The target was archaeal translation initiation factor 2 subunit beta.

Target sequence: MDDSRYEMLLQRLYSKIPARSEKGAFRLEIPQPDVVWSGNRTILRNFDDYPKILRRDPEKLLLFLAKEIGTSANIVNEKAFFVGKWESTIFHSLLQKYIKEYVVCPVCNSPDTRVEKVKRLVFLTCEACGARSPIKGKFV

Starting minibinder: SRRKYLRRLRRVIRLIIFDVRPILLRNFKKYEKLRPKFYEGIREAREARGDPKRAKRLLREILDKVKEAFKDDPGAVEVLDILRELVDVL

In silico complex, binder last:
Amino acid sequence: MDDSRYEMLLQRLYSKIPARSEKGAFRLEIPQPDVVWSGNRTILRNFDDYPKILRRDPEKLLLFLAKEIGTSANIVNEKAFFVGKWESTIFHSLLQKYIKEYVVCPVCNSPDTRVEKVKRLVFLTCEACGARSPIKGKFV
Amino acid sequence: SRRKYLRRLRRVIRLIIFDVRPILLRNFKKYEKLRPKFYEGIREAREARGDPKRAKRLLREILDKVKEAFKDDPGAVEVLDILRELVDVL
């Protein structure tokens, strides 16, 4: 068995991944919110990208955004419509909040998680470390 | 030893997930296509942890599939080759 080769390969790997050298933090890059206004409405035109990237229920994500903003919202043709004029920066901030609270594994901080619903219980299952963590099911 | 193998297997699986994900996201269409098979393969390799030959084979298959899809990306190929060598020395 070549223990020194294993450690050498680890060193080579870490030297080739500059983004991970930031203390092993895992980042989920999300597209910039594509926001336009039409009258007293805000249209998030690329809304559909976020539930796909996060692998979450689009209606549950919309519910979270609408509640955090304090407005009414609905999905039409993969776009999200919000009552009122809202800046793209609020959507980016709330999406990051959603990721931190409902997507990121609390054990290893990986965003590669999935939701498992068993009877009345909801779990966040991490594909990176295998941990199962109970979470509130309202927005997932 | 069995304990050392299992510790290293868990670490290598984590490295594959964390280092391959940024590669997949360099091309979102390929990410969408490969994501289900990638996570399925990871789950199967984890479940096969008691059989080192099978677990290694499953991990190599995942890495080879991603490498073929990203063969025109030299930076991606370099990382994937290192990960594959890590699997080989488990």

All structures and binding outcomes here were computed, not measured.

The first candidate was L15S, in helix 1 of the binder, where the leucine lay against target L13 and Y14. Predicted binding placed it level with the starting design, so it was not kept. Serine only grazed target L13, and binder I82 lost its contact with target L9. Binder R35 gained a salt bridge to target E127, which may have offset the lost packing.

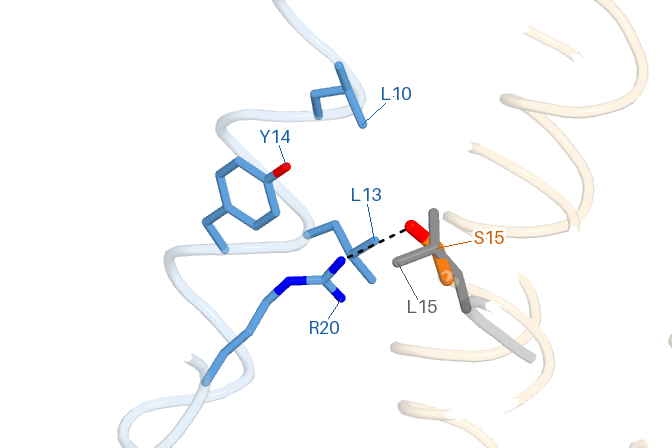
L15S beside target L10, L13, Y14 and R20, with the old side chain in gray, the new one in orange and target residues in blue. In every panel, a dashed line is a polar contact in that particular model; the text follows the consensus of the predictions, so the two can differ.

Next came R11V, a turn earlier on helix 1, replacing an arginine that rested on target L10. Modelled target engagement was comparable to the start, and arginine stayed. The short valine just brushed target Y6, suggesting that neither the arginine's reach nor its charge was essential.

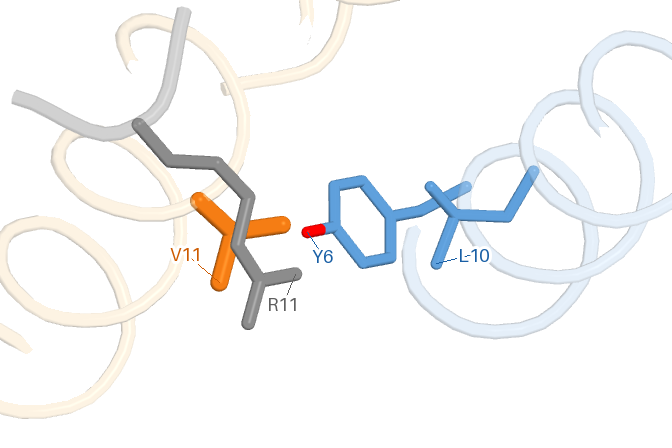
R11V with target Y6 and L10.

R46L, in helix 2, replaced an arginine that hydrogen-bonded to the backbone of target E127 and A128. Predicted binding stayed put, and the mutation was left behind. Leucine cannot make those side-chain bonds and found no lasting partner. Binder I17 also lost target A128, but binder F18 picked up target N109 and P111 and binder R35 paired with target E127, possibly compensating.

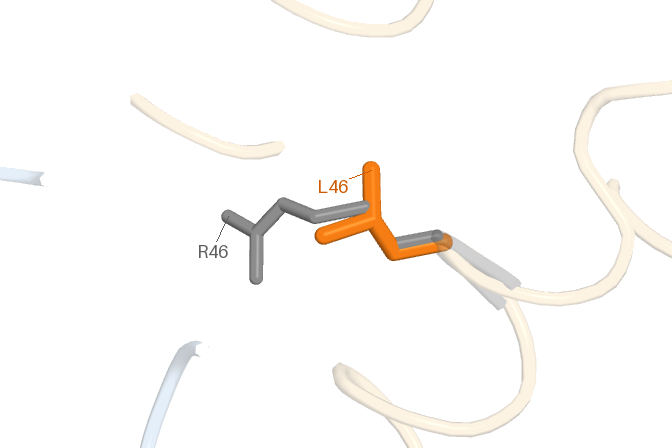
R46L, with the old binder laid onto the new pose.

R8Y/Y39Q changed two helices at once. Binder R8, in helix 1, sat against target D3 and Y6 and formed a salt bridge with the aspartate. Binder Y39, in helix 2, lay against target D112 and E127 and hydrogen-bonded to the former. The prediction placed this candidate below the starting design, and it was dropped. Its position on the target was too uncertain for new contacts to be read, and neither mutation could be blamed alone.

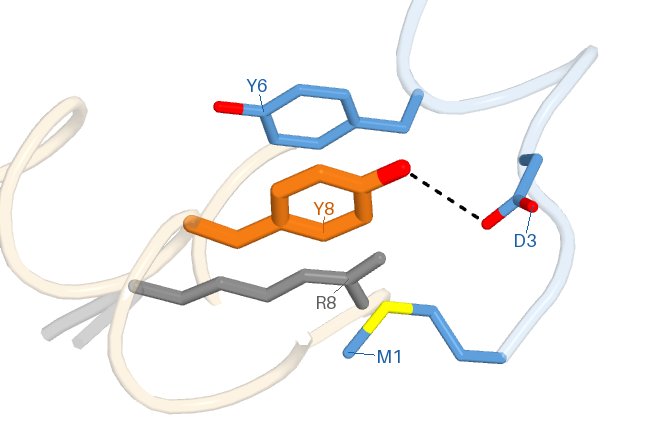
R8Y with target M1, D3 and Y6.

R11W put a large aromatic side chain in place of the helix 1 arginine touching target L10. Computed engagement was similar to the start, which remained the best design so far. Tryptophan hydrogen-bonded to target Y14, while binder R21, L25 and F28 added contacts around target K52 and I53. Those additions brought no clear benefit, and position 11 seemed tolerant of very different sizes.

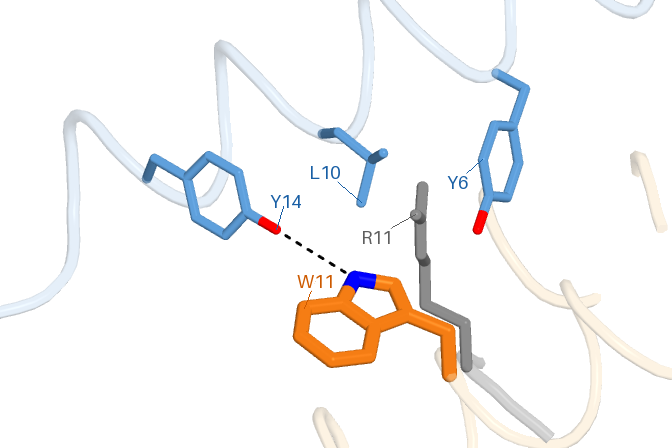
R11W among target Y6, L10 and Y14.

K33E/E61S altered residues in helices 2 and 3, neither of which had a persistent contact with the target. Expected binding held steady, and the pair was not kept. The new residues also stayed clear of the target, which probably explains why reversing one charge and removing another mattered so little.

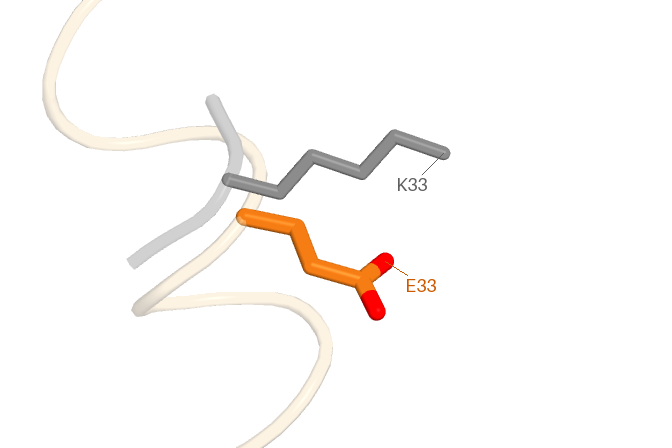
K33E, with no target residue near enough to draw.

Y39R replaced the helix 2 tyrosine that leaned on target D112 and E127 and hydrogen-bonded to D112. Predicted binding put it below the starting design, so tyrosine stayed. Arginine formed a salt bridge with target E127, but also brought its positive charge close to target R55 and R114. That repulsion, along with the loss of the ring, may have outweighed the new pairing and the contacts gained elsewhere.

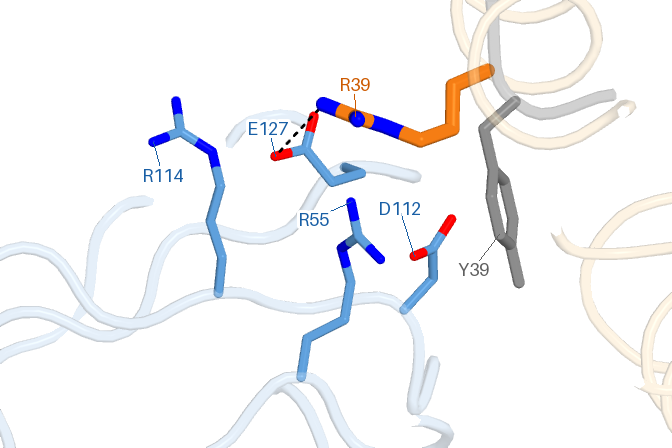
Y39R with target R55, D112, R114 and E127.

I17V/D19E made two conservative changes in helix 1. Binder I17 touched target D112 and A128, while binder D19 lay against target I17 and formed a salt bridge with target R20. Modelled engagement improved, and this became the best design so far. Valine kept only the contact with target A128, glutamate kept both of the aspartate's partners, and binder R35 gained a salt bridge to target E127. A smaller side chain at 17 and a longer one at 19 may have seated the helix better, but their contributions were not separated.

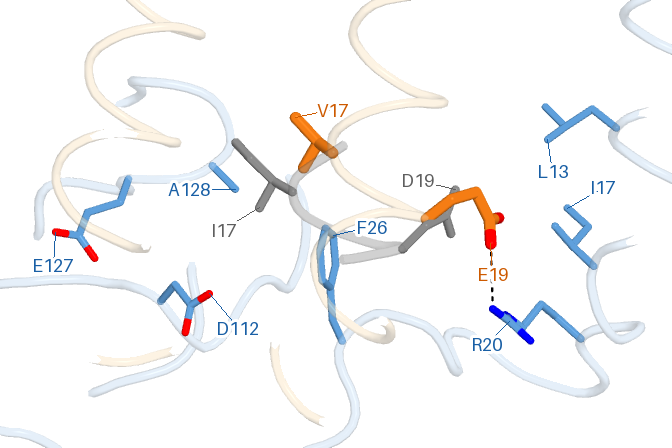
I17V/D19E with target residues including I17, R20, D112 and A128.

On that new background, F18L replaced a helix 1 phenylalanine that rested against target F26. Predicted binding was essentially unchanged, and phenylalanine was retained. Leucine reached the same target residue, so this hydrophobic contact apparently did not require an aromatic ring on the binder.

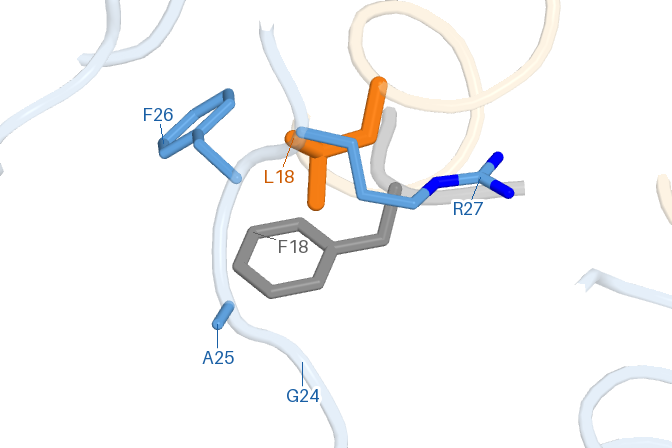
F18L beside target G24, A25, F26 and R27.

L90M changed the binder's last residue, a loop leucine in glancing contact with target Y6. The calculation placed it level with the best design so far, and it was set aside. Methionine likewise only skimmed the tyrosine, as might be expected for a similar side chain at the edge of an interface.

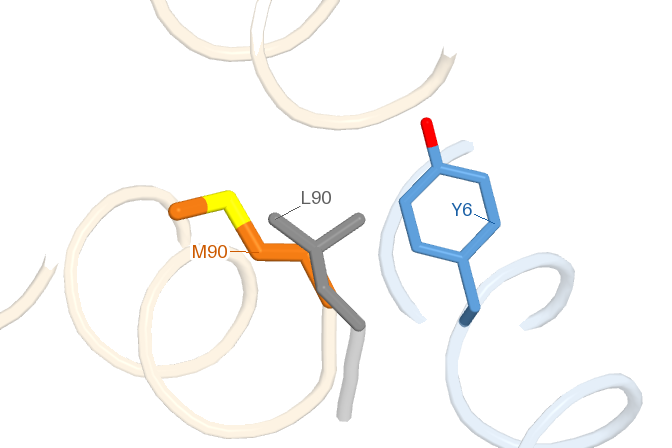
L90M near target Y6.

R11K/E19Q changed two helix 1 residues, the arginine lying on target L10 and the glutamate that touched target I17 and paired with target R20. Predicted engagement was comparable to the best design so far, and neither mutation was adopted. Both new side chains preserved the packing, but neutral glutamine lost the salt bridge. That bridge seemed dispensable here, unless the lysine masked its loss.

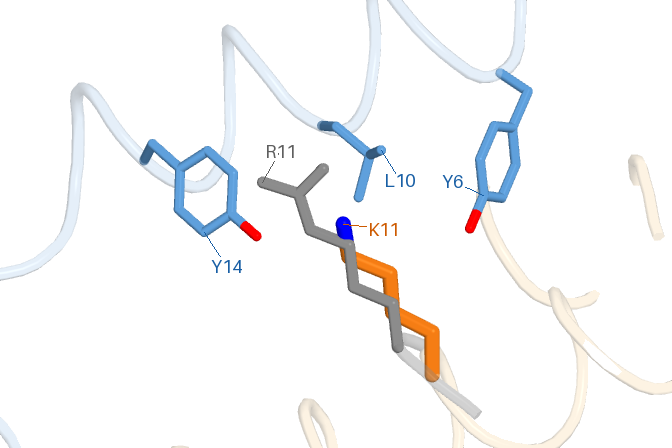
R11K with target Y6, L10 and Y14.

E85D shortened a helix 4 glutamate that formed salt bridges with target R5 and R12 and lay against target L9. Computed binding stayed about where it was, and glutamate remained. Aspartate kept the packing but lost both bridges, presumably for lack of reach, and some contacts elsewhere disappeared too. The contacts did not explain why this cost so little.

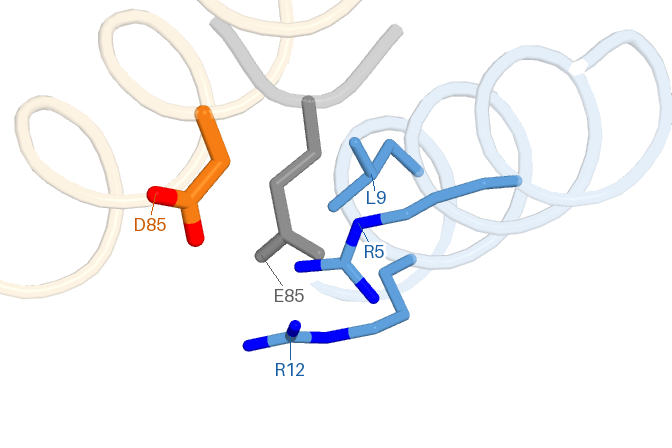
E85D with target R5, L9 and R12.

F18A cut the helix 1 phenylalanine that touched target F26 back to a methyl group. The prediction placed it far above the best design so far, and it was carried forward with I17V/D19E. Alanine itself only grazed target R27 and D112. Around it, binder R14 gained contact with target A128, binder V17 reached target D112, and binder E19 formed a salt bridge with target R27, while binder R21 and Y31 lost some contacts. Removing bulk may have let the helix settle differently, something the still sizeable leucine had not allowed.

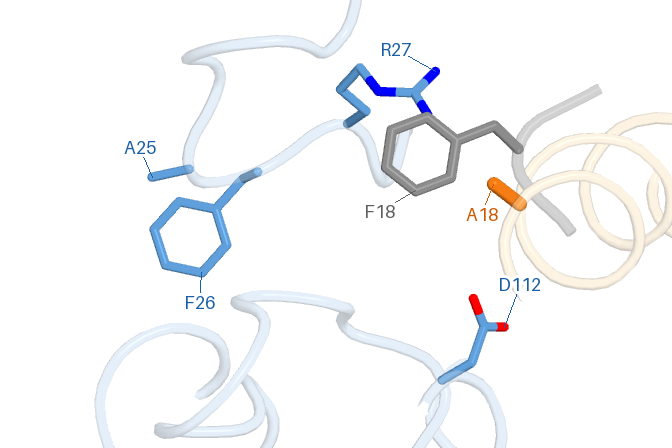
F18A among target A25, F26, R27 and D112.

R11E/E19H came next in helix 1. By then binder R11 touched target L10 and hydrogen-bonded to target Y14, and binder E19 touched target I17 and paired with target R27. Modelled engagement was reduced, and the pair was discarded. The new glutamate turned to target Y6, packing and hydrogen-bonding there, while histidine lay against target L13 and I17 without a salt bridge. Losing that bridge was a plausible cause, though the charge reversal at 11 could also have contributed.

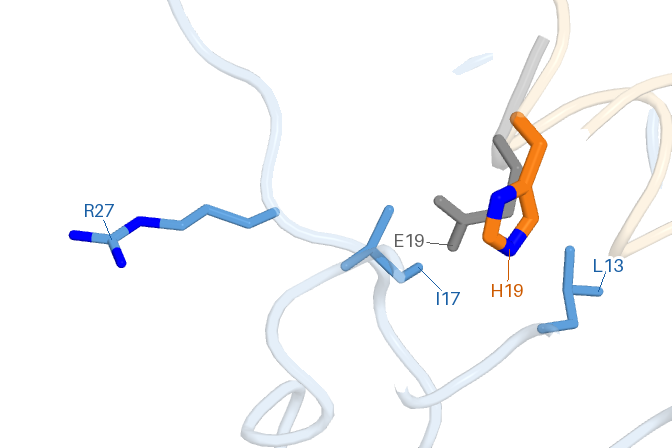
E19H with target L13, I17 and R27.

P22N replaced a helix 1 proline that had no lasting contact with the target. Predicted binding went up, and the mutation joined the best design so far. Asparagine only brushed target R27, so direct contacts explained little. Proline lacks a backbone amide hydrogen and tends to distort helices, so its removal may have helped through the binder's own shape.

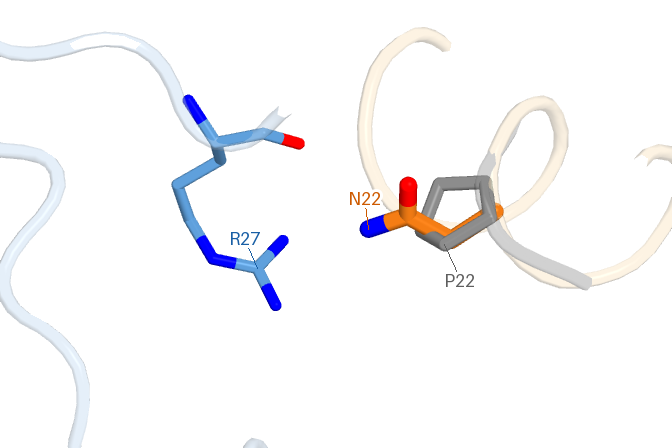
P22N near target R27.

V17K put a long, charged side chain where the helix 1 valine nestled against target D112 and A128. Computed binding placed it far below the best design so far, and valine stayed. Despite the nearby acids, lysine made only glancing contact with target D112, E127 and A128. Contacts shifted elsewhere too: binder R14 lost target A128, and binder R21 traded its hydrogen bond to the backbone of target R27 for one to target I53, ending up near the positive target R55. The site probably suited a compact, nonpolar residue.

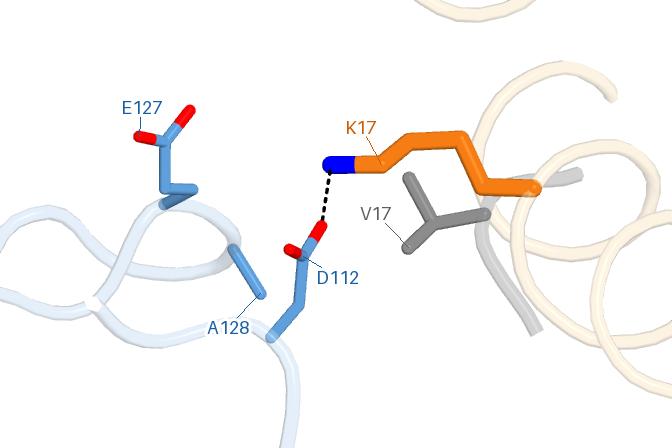
V17K with target D112, E127 and A128.

R14Y/E19H changed the helix 1 arginine lying against target C108 and A128, along with the glutamate that touched target I17 and paired with target R27. Expected engagement fell, and the candidate was rejected. Tyrosine kept the arginine's packing partners, while histidine again touched target L13 and I17 without the bridge. Binder R21 also lost its bond to the backbone of target R27, and binder E85 its bridge to target R12. E19H was now common to two setbacks, which made it a suspect, but it was never tried alone.

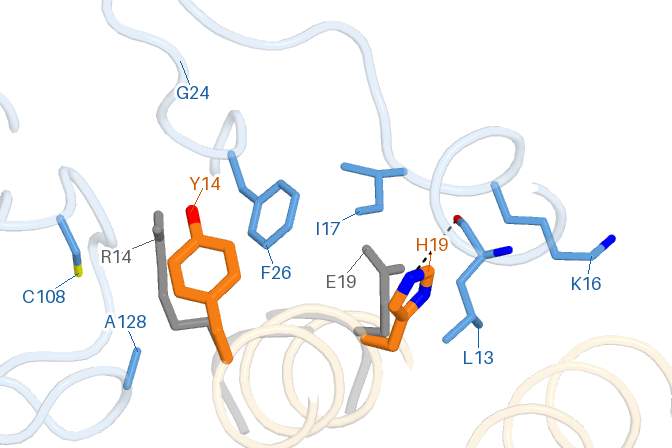
R14Y/E19H with target residues including L13, I17, C108 and A128.

Y39F removed the hydroxyl from the helix 2 tyrosine, which then rested on target R55 and E127 and hydrogen-bonded to target D112. Predicted binding stayed put, and tyrosine was retained. Phenylalanine lost the hydrogen bond but kept both packing contacts. Taken with the arginine and glutamine candidates, this suggested that the ring mattered more than the hydroxyl.

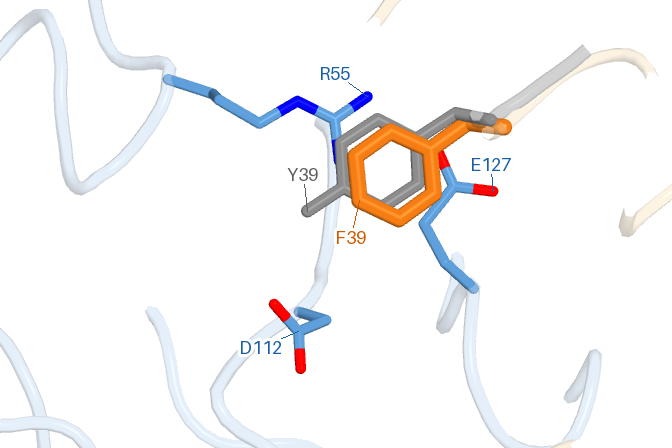
Y39F with target R55, D112 and E127.

The best design overall carried I17V/F18A/D19E/P22N and was predicted to bind far better than the start, with a confidently modelled interface.

Final sequence: SRRKYLRRLRRVIRLIVAEVRNILLRNFKKYEKLRPKFYEGIREAREARGDPKRAKRLLREILDKVKEAFKDDPGAVEVLDILRELVDVL

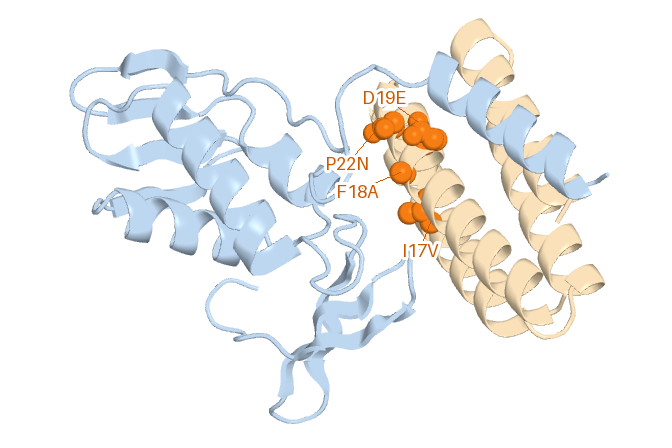
The final complex, with the target in pale blue, the binder in pale orange and the I17V/F18A/D19E/P22N side chains as orange spheres.

The predictions favored a binder that covered the target's N-terminal helix with nonpolar side chains and edged them with complementary charges. Binder L15, I82, L83, L86 and V89 covered target Y6, L9, L10, L13 and Y14. Around them, binder K4 and R8 paired with target D3, binder E78 with target K16, and binder E85 with target R5 and R12. Most of these positions were never varied, and L15S and E85D were tolerated, so not every modelled contact was essential. On a neighbouring surface, binder L25, F28 and Y31 gathered around target I53, while binder R21 linked target D112 and the backbone of target R27.

The clearest predicted preferences were for a compact hydrophobic residue at binder position 17, a small one at 18, asparagine over proline at 22, and an aromatic ring at 39. Glutamate at 19, within reach of target R27, also appeared favored, though that evidence came from paired mutations. Binder positions 11, 46 and 90 accepted the single substitutions tried without clear gain. The predictions argued against lysine at 17 and arginine at 39, even with target acids close by, and less certainly against histidine at 19 or giving up binder R8 and Y39 together.